Antibody replacements against a bacterial Mop domain-containing protein

A glutamate on a short, acidic helix marked the site on the target, a bacterial Mop domain-containing protein. The binder was an antibody Fv, numbered sequentially along each chain. All structures, and every gain, loss or preservation of binding, were computed rather than measured.

Target sequence: MSHLPVSARNQLRGIVEDIRTEGLLAQVRLRVGNELITAVVTREAVEELGLAKGQPAIALIKSTEVLLARDGS

Starting design: VH: QVQLVESGPALVKPTQTLTLTCSFSGFGYSLMYMRISWIRQPPGKALEWLALIDWSDNKFYSSSLKTRLTISKDTSKSQVVLTMTNMDPVDTATYYCARLMLLIDDGSLVPYLWGRGTLVTVSS VL: QPVLTQPPSASGTPGQRVTISCSGSSSNIGAYSVSWYQQVPGTAPKLLIYGNNIRRSGVPDRFSGSKSATSASLAISGLQSEDEADYYCAALDSSLPYVTVFGGGTKLTVL

Predicted starting complex, target first:
């Protein structure tokens, strides 16, 4: 996969599953394989990106913002 | 920020084919994910929509001009290209490319980032 | 001819409120939200209002938009000399999928 030329090292490609809005904010849920990533961004940003359900998008996550935990099941 | 710049200006003769490019530069979203329209404005007259290309390469044209228009993307050059055949003096106008946003509530497409425009003059 | 109808001109004096109308049909303004553009002569159009009444970032709050049925209105309060420009309304049209239809433009003069 090609990478975007940005500083975020985790670039997760997926399909927009859901967009929900509240005031100036939008919650975008992105399907990446079997996992669901949630992003909260401005409504205007979603609209400028032209995101809609069923369309591809990329989650960009700085490595410093990734947290790890043990699976305690 | 993304900046849009149309090629030109251009002087073409009647019957010739016009080719315009819309170039993208600056930090921003990949051309692959943009929706781009071409819009023209004859001197002293209203804006007229010409064509749209979406992120999945679907293409839409003004019904009155569709036999003369072709829109395409060249992602390797970060460009959108408009071709218009059989130019006539009435096609003299400023031509704009514009990036569209998609409104969540009603699915409207709204030109929100416009290039500076390029004058195309058609005369003998 | 433009699909949306606007008065060809409007005028006001500094400090006053002016309104610019935009008349359409059930297939455009009745179905889709309206946007408004300001165009200073010799420059590209600038988006002022989208979604009927949402101001673009950086647009002064003296600009406002509204819509009722198949008509829309742009209001400019506290009119200033730099507001002298051409103003266009726009919307999609369901009978012309993906086509943006524009008004004919209104030339606003600040007296």
């Amino acid at each position: 996969m090609s990478h975007l030329p940005v500083s975020a090292r985790n670039q997760l490609r997926g399909i927009v599953e859901d967009i929900r809005t509240e005031g100036l904010l939008a919650q975008v849920r992105l399907r990446v394989g079997n996992e669901l990533i949630t992003a909260v961004v401005t409504r205007e940003a979603v609209e400028e990106l032209g995101l809609a359900k069923g369309q591809p998008a990329i989650a960009l996550i700085k490595s410093t913002e990734v947290l790890l935990a043990r699976d305690g099941s | 920020q993304v900046q849009l710049v149309e090629s030109g200006p251009a002087l073409v003769k009647p019957t010739q084919t016009l080719t315009l490019t819309c170039s993208f530069s600056g930090f921003g979203y990949s051309l692959m994910y943009m929706r781009i329209s071409w819009i023209r404005q004859p001197p002293g007259k209203a804006l007229e929509w010409l064509a749209l290309i979406d992120w999945s390469d679907n293409k839409f044209y003004s019904s009155s001009l569709k036999t003369r228009l072709t829109i395409s993307k060249d992602t390797s050059k970060s460009q959108v290209v408009l071709t218009m055949t059989n130019m006539d003096p009435v096609d003299t106008a400023t031509y704009y490319c514009a990036r569209l946003m998609l409104l969540i509530d009603d699915g409207s497409l709204v030109p929100y980032l416009w290039g500076r425009g390029t004058l195309v003059t058609v005369s003998s | 001819q433009p699909v949306l109808t606007q008065p060809p001109s409007a005028s006001g004096t500094p400090g006053q409120r002016v309104t610019i109308s935009c008349s359409g049909s059930s297939s455009n303004i009745g179905a889709y939200s309206v946007s408004w553009y300001q165009q200073v002569p010799g420059t590209a159009p600038k988006l002022l209002i989208y979604g009927n009444n949402i101001r673009r970032s950086g647009v002064p709050d003296r600009f406002s938009g509204s819509k009722s049925a198949t008509s829309a209105s742009l209001a400019i309060s506290g009119l200033q000399s730099e507001d002298e420009a051409d103003y266009y309304c726009a919307a999609l049209d369901s009978s012309l999928p993906y086509v943006t239809v524009f008004g004919g433009g209104t030339k606003l003069t600040v007296l």

That glutamate, target Glu47, lay against CDR-H3, with target Arg43, Glu44 and Glu48 on the same helix and Gly50 just beyond it. Each mutant was built from the running best and compared with it.

Heavy-chain p.Tyr29Phe + p.Asp105Tyr changed a CDR-H1 tyrosine with no steady contact and a CDR-H3 aspartate salt-bridged to target Arg43. For this mutant, the model expected binding to fall, and it was dropped. No reliable pose emerged. Losing the charge pair was a plausible cause, though neither replacement was tested alone.

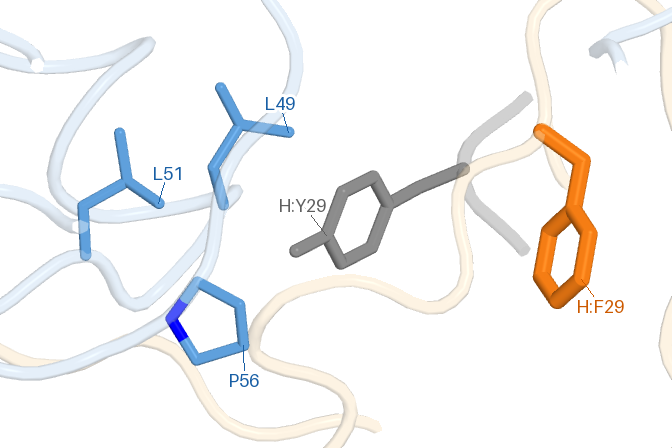
Heavy-chain p.Tyr29Phe overlaid on the earlier pose near target Leu49, Leu51 and Pro56, with the old side chain gray, the new one orange and target residues blue. Dashes in these pictures mark polar contacts in a single prediction; the description keeps to bonds found in a majority of the models.

Light-chain p.Ile54Arg + p.Ser57Asp altered CDR-L2, where Ile54 had no lasting contact and Ser57 grazed target Glu44. The binder ended up with better predicted binding, and this became the running best. Arg54 formed a salt bridge with target Glu47, Asp57 made no steady contact, and light-chain Tyr50 gained a hydrogen bond to target Glu44. The new charge pair probably outweighed Arg54's closeness to the like-charged target Arg43.

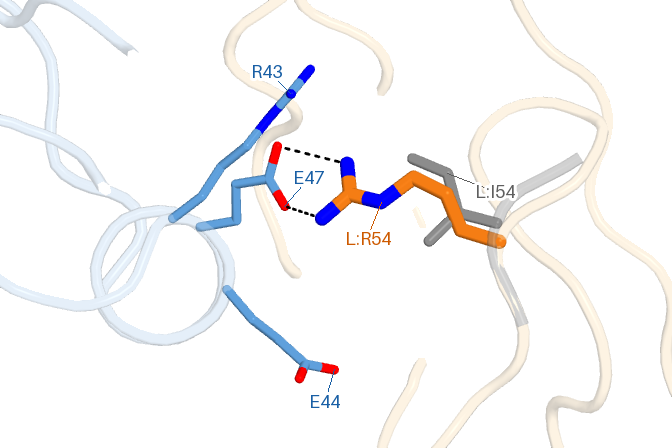
Light-chain p.Ile54Arg with target Arg43, Glu44 and Glu47.

Heavy-chain p.Arg35His + p.Asp105Trp with light-chain p.Arg54Tyr replaced the residues bonded to the target's Gly50 backbone, Arg43 and Glu47, respectively. On a quick pass, the mutant seemed to hurt predicted binding badly, and it was discarded. It could not be placed confidently, perhaps because the rings could not reproduce those charge-assisted bonds.

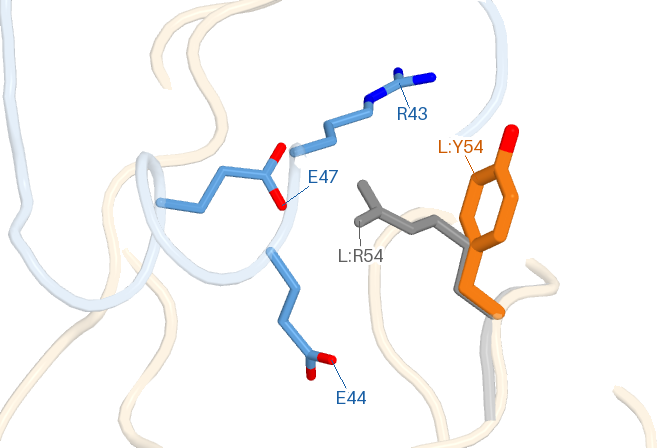
Light-chain p.Arg54Tyr overlaid on the earlier pose, with target Arg43, Glu44 and Glu47.

Next came heavy-chain p.Gly28Asp + p.Ile104Val with light-chain p.Tyr50Ser. Gly28 had brushed target Leu4, Ile104 had rested against target Thr21, Val46 and Glu47, and framework Tyr50 had bonded to target Glu44. In this binder, the replacements did not appreciably alter predicted binding and were not kept. Val104 lost Val46 but retained its other contacts, including a backbone hydrogen bond to Glu47, while Asp28 and Ser50 touched nothing consistently. New packing of heavy-chain Phe27 and Tyr29 against target Pro5 and Leu60 may have compensated.

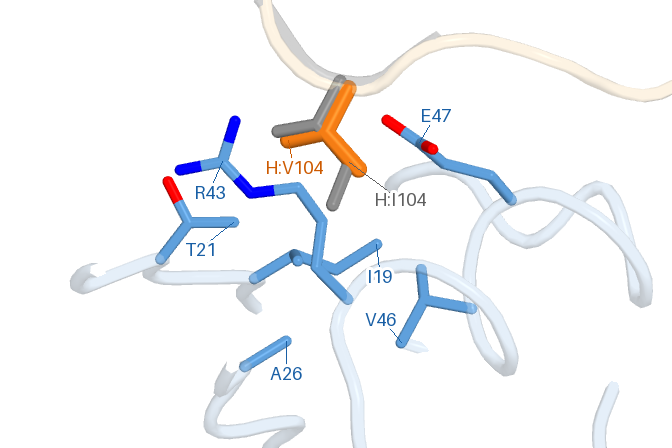
Heavy-chain p.Ile104Val with target Ile19, Thr21, Ala26, Arg43, Val46 and Glu47.

Heavy-chain p.Leu102Phe with light-chain p.Arg54Gln changed both the leucine that lay over target Gly50, hydrogen-bonded backbone to backbone with Glu47, and the arginine paired with Glu47. Predicted affinity diminished versus the running best, which stayed in place. The pose was uncertain. Glutamine could not form a salt bridge, and phenylalanine may have fitted poorly.

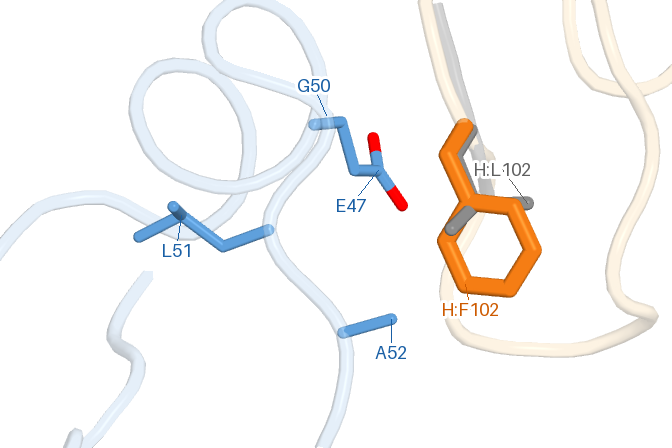
Heavy-chain p.Leu102Phe with target Glu47, Gly50, Leu51 and Ala52.

Heavy-chain p.Ser30Leu with light-chain p.Tyr98Gly involved CDR-H1 and CDR-L3 residues lacking steady target contact. Once these were introduced, the binder was predicted to be neither tighter nor weaker, and they were set aside. The new residues also stayed off the target, which likely explained the indifference.

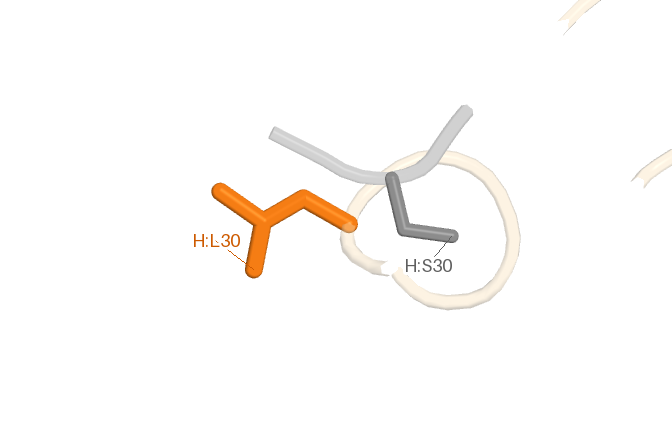
Heavy-chain p.Ser30Leu, with no target residue near enough to draw.

Heavy-chain p.Leu100Ile + p.Leu102Pro + p.Ile104Leu reworked CDR-H3, where Leu100 skimmed target Glu48 and the backbones of Leu102 and Ile104 bonded to target Glu47. For this mutant, the model expected binding to fall sharply, so it was dropped. No dependable pose was found. Proline lacks an amide hydrogen and restricts the backbone, so it may have disrupted the loop's hold on Glu47.

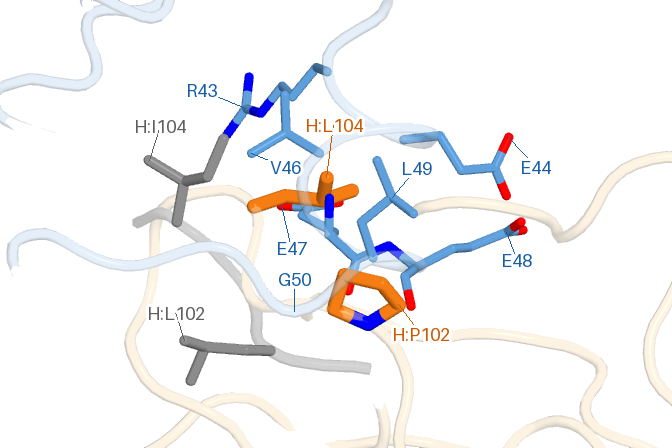
Heavy-chain p.Ile104Leu + p.Leu102Pro overlaid on the earlier pose, with target Arg43, Glu44 and Val46 through Gly50.

Heavy-chain p.Leu102Val + p.Leu103Lys + p.Tyr112Asn changed CDR-H3 side chains lying against target Gly50, Glu47 and Glu48, respectively. The binder ended up with much worse predicted binding and was discarded. Its placement was unresolved. Smaller or more polar residues presumably covered the helix less well, despite lysine's complementary charge.

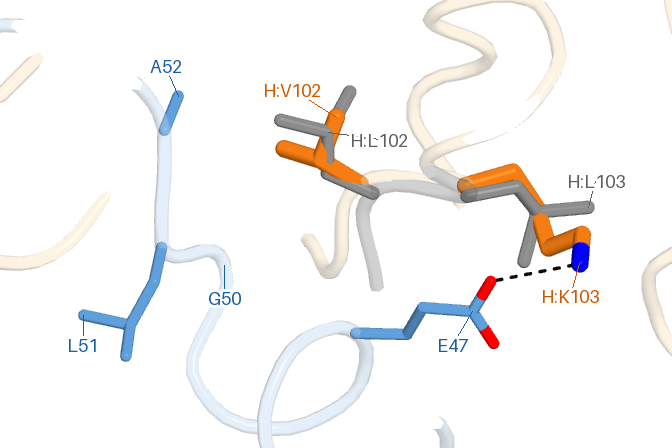
Heavy-chain p.Leu102Val + p.Leu103Lys with target Glu47, Gly50, Leu51 and Ala52.

Heavy-chain p.Tyr112Phe with light-chain p.Tyr50Ile replaced one tyrosine resting against target Glu48 and another hydrogen-bonded to target Glu44. On a quick pass, the pair seemed to help predicted binding, and it became the running best. Phe112 kept the Glu48 packing, while Ile50 only grazed target Glu47. Both hydroxyls appeared dispensable, but the contacts did not explain the gain.

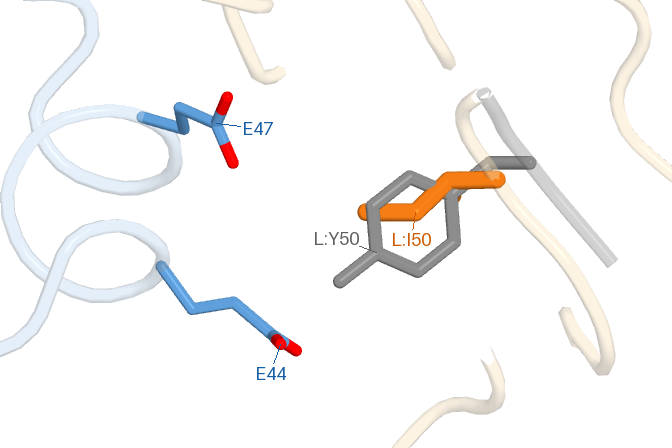
Light-chain p.Tyr50Ile with target Glu44 and Glu47.

Heavy-chain p.Ser30Gly + p.Trp55His with light-chain p.Tyr98Gly changed two residues without steady contacts and a CDR-H2 tryptophan leaning on target Gln55. In this binder, the replacements boosted predicted binding, giving a new running best. His55 kept the packing and added a hydrogen bond to target Gln55, while both glycines stayed clear. The smaller, polar ring was the likeliest contributor, though it was not isolated.

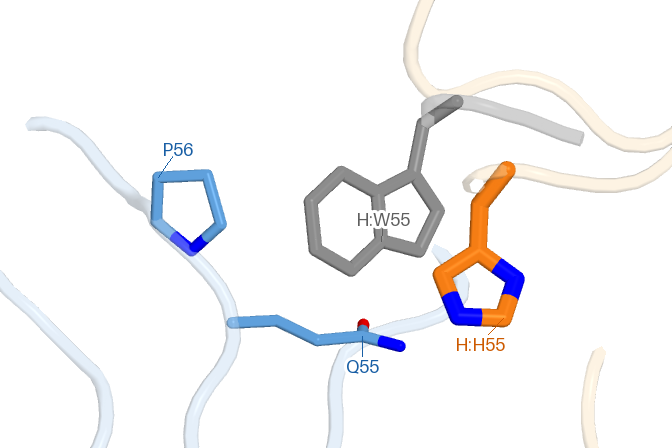
Heavy-chain p.Trp55His with target Gln55 and Pro56.

Heavy-chain p.Arg35Tyr + p.Arg99Tyr replaced arginines hydrogen-bonded to the backbone of target Gly50 and Glu48, respectively. Predicted affinity diminished greatly versus the running best, and the mutant was dropped. No trustworthy pose remained. Carbonyls exposed near a helix's end favor positively charged donors, a role tyrosine probably could not fill.

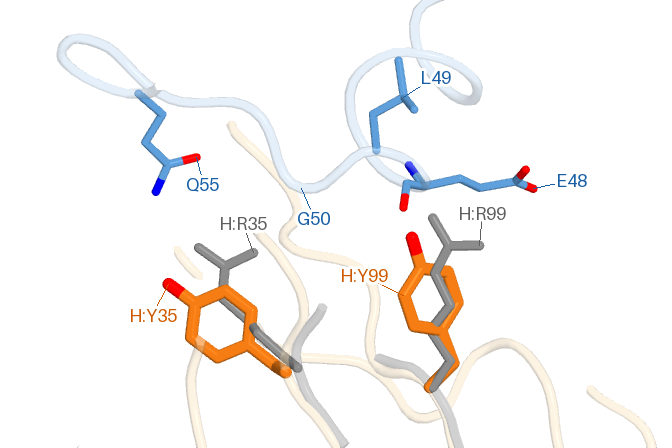
Heavy-chain p.Arg99Tyr + p.Arg35Tyr overlaid on the earlier pose, with target Glu48, Leu49, Gly50 and Gln55.

Heavy-chain p.His55Leu + p.Met101Tyr + p.Leu103Lys altered the histidine bonded to target Gln55, the methionine spanning target Glu47 and Glu48, and the leucine against Glu47. Once these were introduced, the binder became much weaker in the model and was not kept. It could not be positioned reliably. Leucine's side chain cannot hydrogen-bond, and the tyrosine and lysine may have disturbed the fit over the helix.

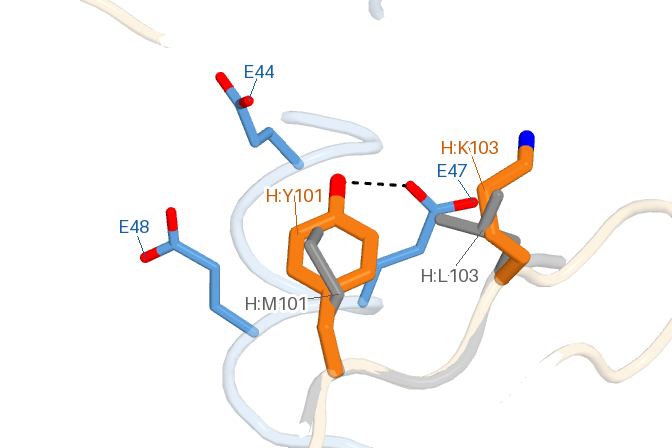
Heavy-chain p.Met101Tyr + p.Leu103Lys with target Glu44, Glu47 and Glu48.

Heavy-chain p.Tyr33Phe + p.Leu103Ser changed residues resting against target Pro56 and Glu47, respectively. For this mutant, the model expected binding to fall steeply, and it was discarded. Phe33 still met Pro56, but Ser103 scarcely reached Glu47, and heavy-chain His55 lost its packing against target Gln55. Serine was probably too small, although the missing tyrosine hydroxyl could also have mattered.

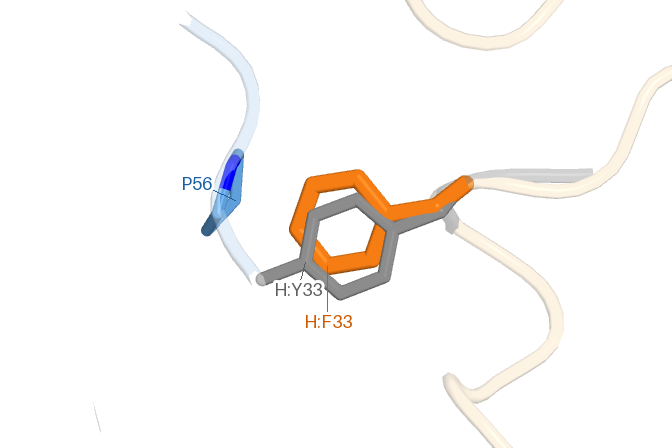
Heavy-chain p.Tyr33Phe with target Pro56.

Heavy-chain p.Leu102Arg with light-chain p.Arg54Asn replaced the leucine over target Gly50 and the arginine that paired with target Glu47 and lay against Arg43. The binder ended up with far worse predicted binding, and the running best stood. Arg102 kept the backbone bond to Glu47 but packed against target Ala52 instead of Gly50, while Asn54 had no steady contact. The added arginine apparently could not make up for the lost salt bridge.

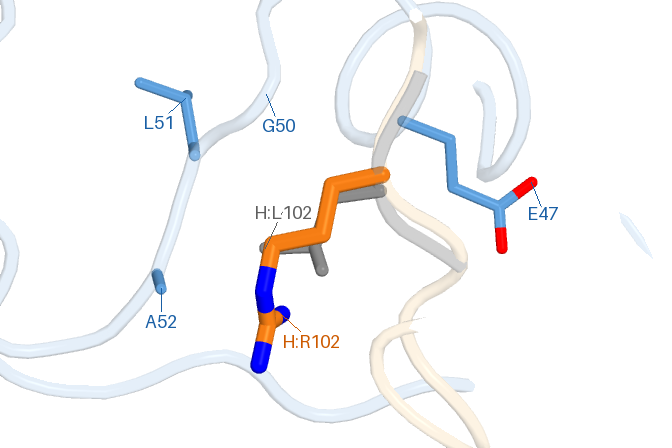
Heavy-chain p.Leu102Arg with target Glu47, Gly50, Leu51 and Ala52.

Heavy-chain p.Phe27Tyr + p.Leu103Tyr changed a CDR-H1 residue brushing target Val6 and the leucine against target Glu47. On a quick pass, the pair seemed to hurt predicted binding, and it was dropped. Tyr27 settled against target Pro5 and Val6, but Tyr103 hardly met Glu47. Extra peripheral packing probably did not repay a poorer fit at the center.

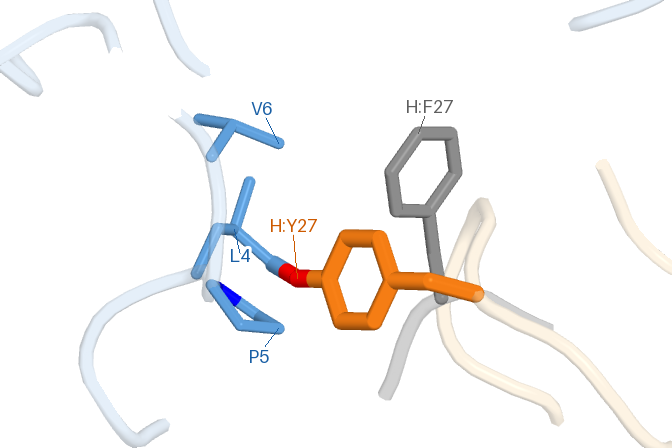
Heavy-chain p.Phe27Tyr with target Leu4, Pro5 and Val6.

The overall best carried heavy-chain p.Ser30Gly + p.Trp55His + p.Tyr112Phe and light-chain p.Tyr50Ile + p.Ile54Arg + p.Ser57Asp + p.Tyr98Gly. It was predicted to bind far better than the starting design, with moderate confidence in the interface.

Final design: VH: QVQLVESGPALVKPTQTLTLTCSFSGFGYGLMYMRISWIRQPPGKALEWLALIDHSDNKFYSSSLKTRLTISKDTSKSQVVLTMTNMDPVDTATYYCARLMLLIDDGSLVPFLWGRGTLVTVSS VL: QPVLTQPPSASGTPGQRVTISCSGSSSNIGAYSVSWYQQVPGTAPKLLIIGNNRRRDGVPDRFSGSKSATSASLAISGLQSEDEADYYCAALDSSLPGVTVFGGGTKLTVL

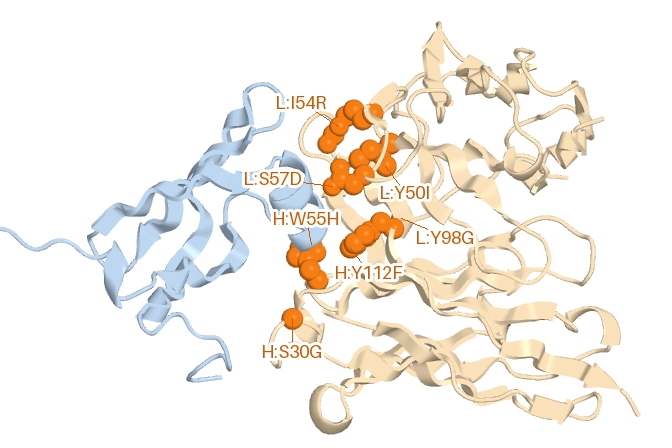
The whole final complex, with the target pale blue, the binder pale orange and side chains differing from the start as orange spheres.

The predictions favored a binder centered on target Glu47, with aliphatic side chains at heavy-chain Met101, Leu102, Leu103 and Ile104 and intact backbone hydrogen bonds from Leu102 and Ile104. Around this core they favored matched charges: light-chain Arg54 for target Glu47, light-chain Arg56 for Glu44 and Glu48, and heavy-chain Asp105 for Arg43. Heavy-chain Arg35 and Arg99 suited the backbone beyond and at the helix's end. Aromatic rings at heavy-chain 112 and 33 covered target Glu48 and Pro56, and a polar ring at heavy-chain 55 suited target Gln55.

Heavy-chain 30 and light-chain 50 and 98 appeared tolerant. Every replacement was tested in combination, so individual credit remained uncertain. The predictions argued against neutralizing light-chain Arg54 or heavy-chain Arg35, Arg99 and Asp105, and against exchanging heavy-chain Leu102 or Leu103 for smaller, aromatic or positively charged residues, or Leu102 for proline.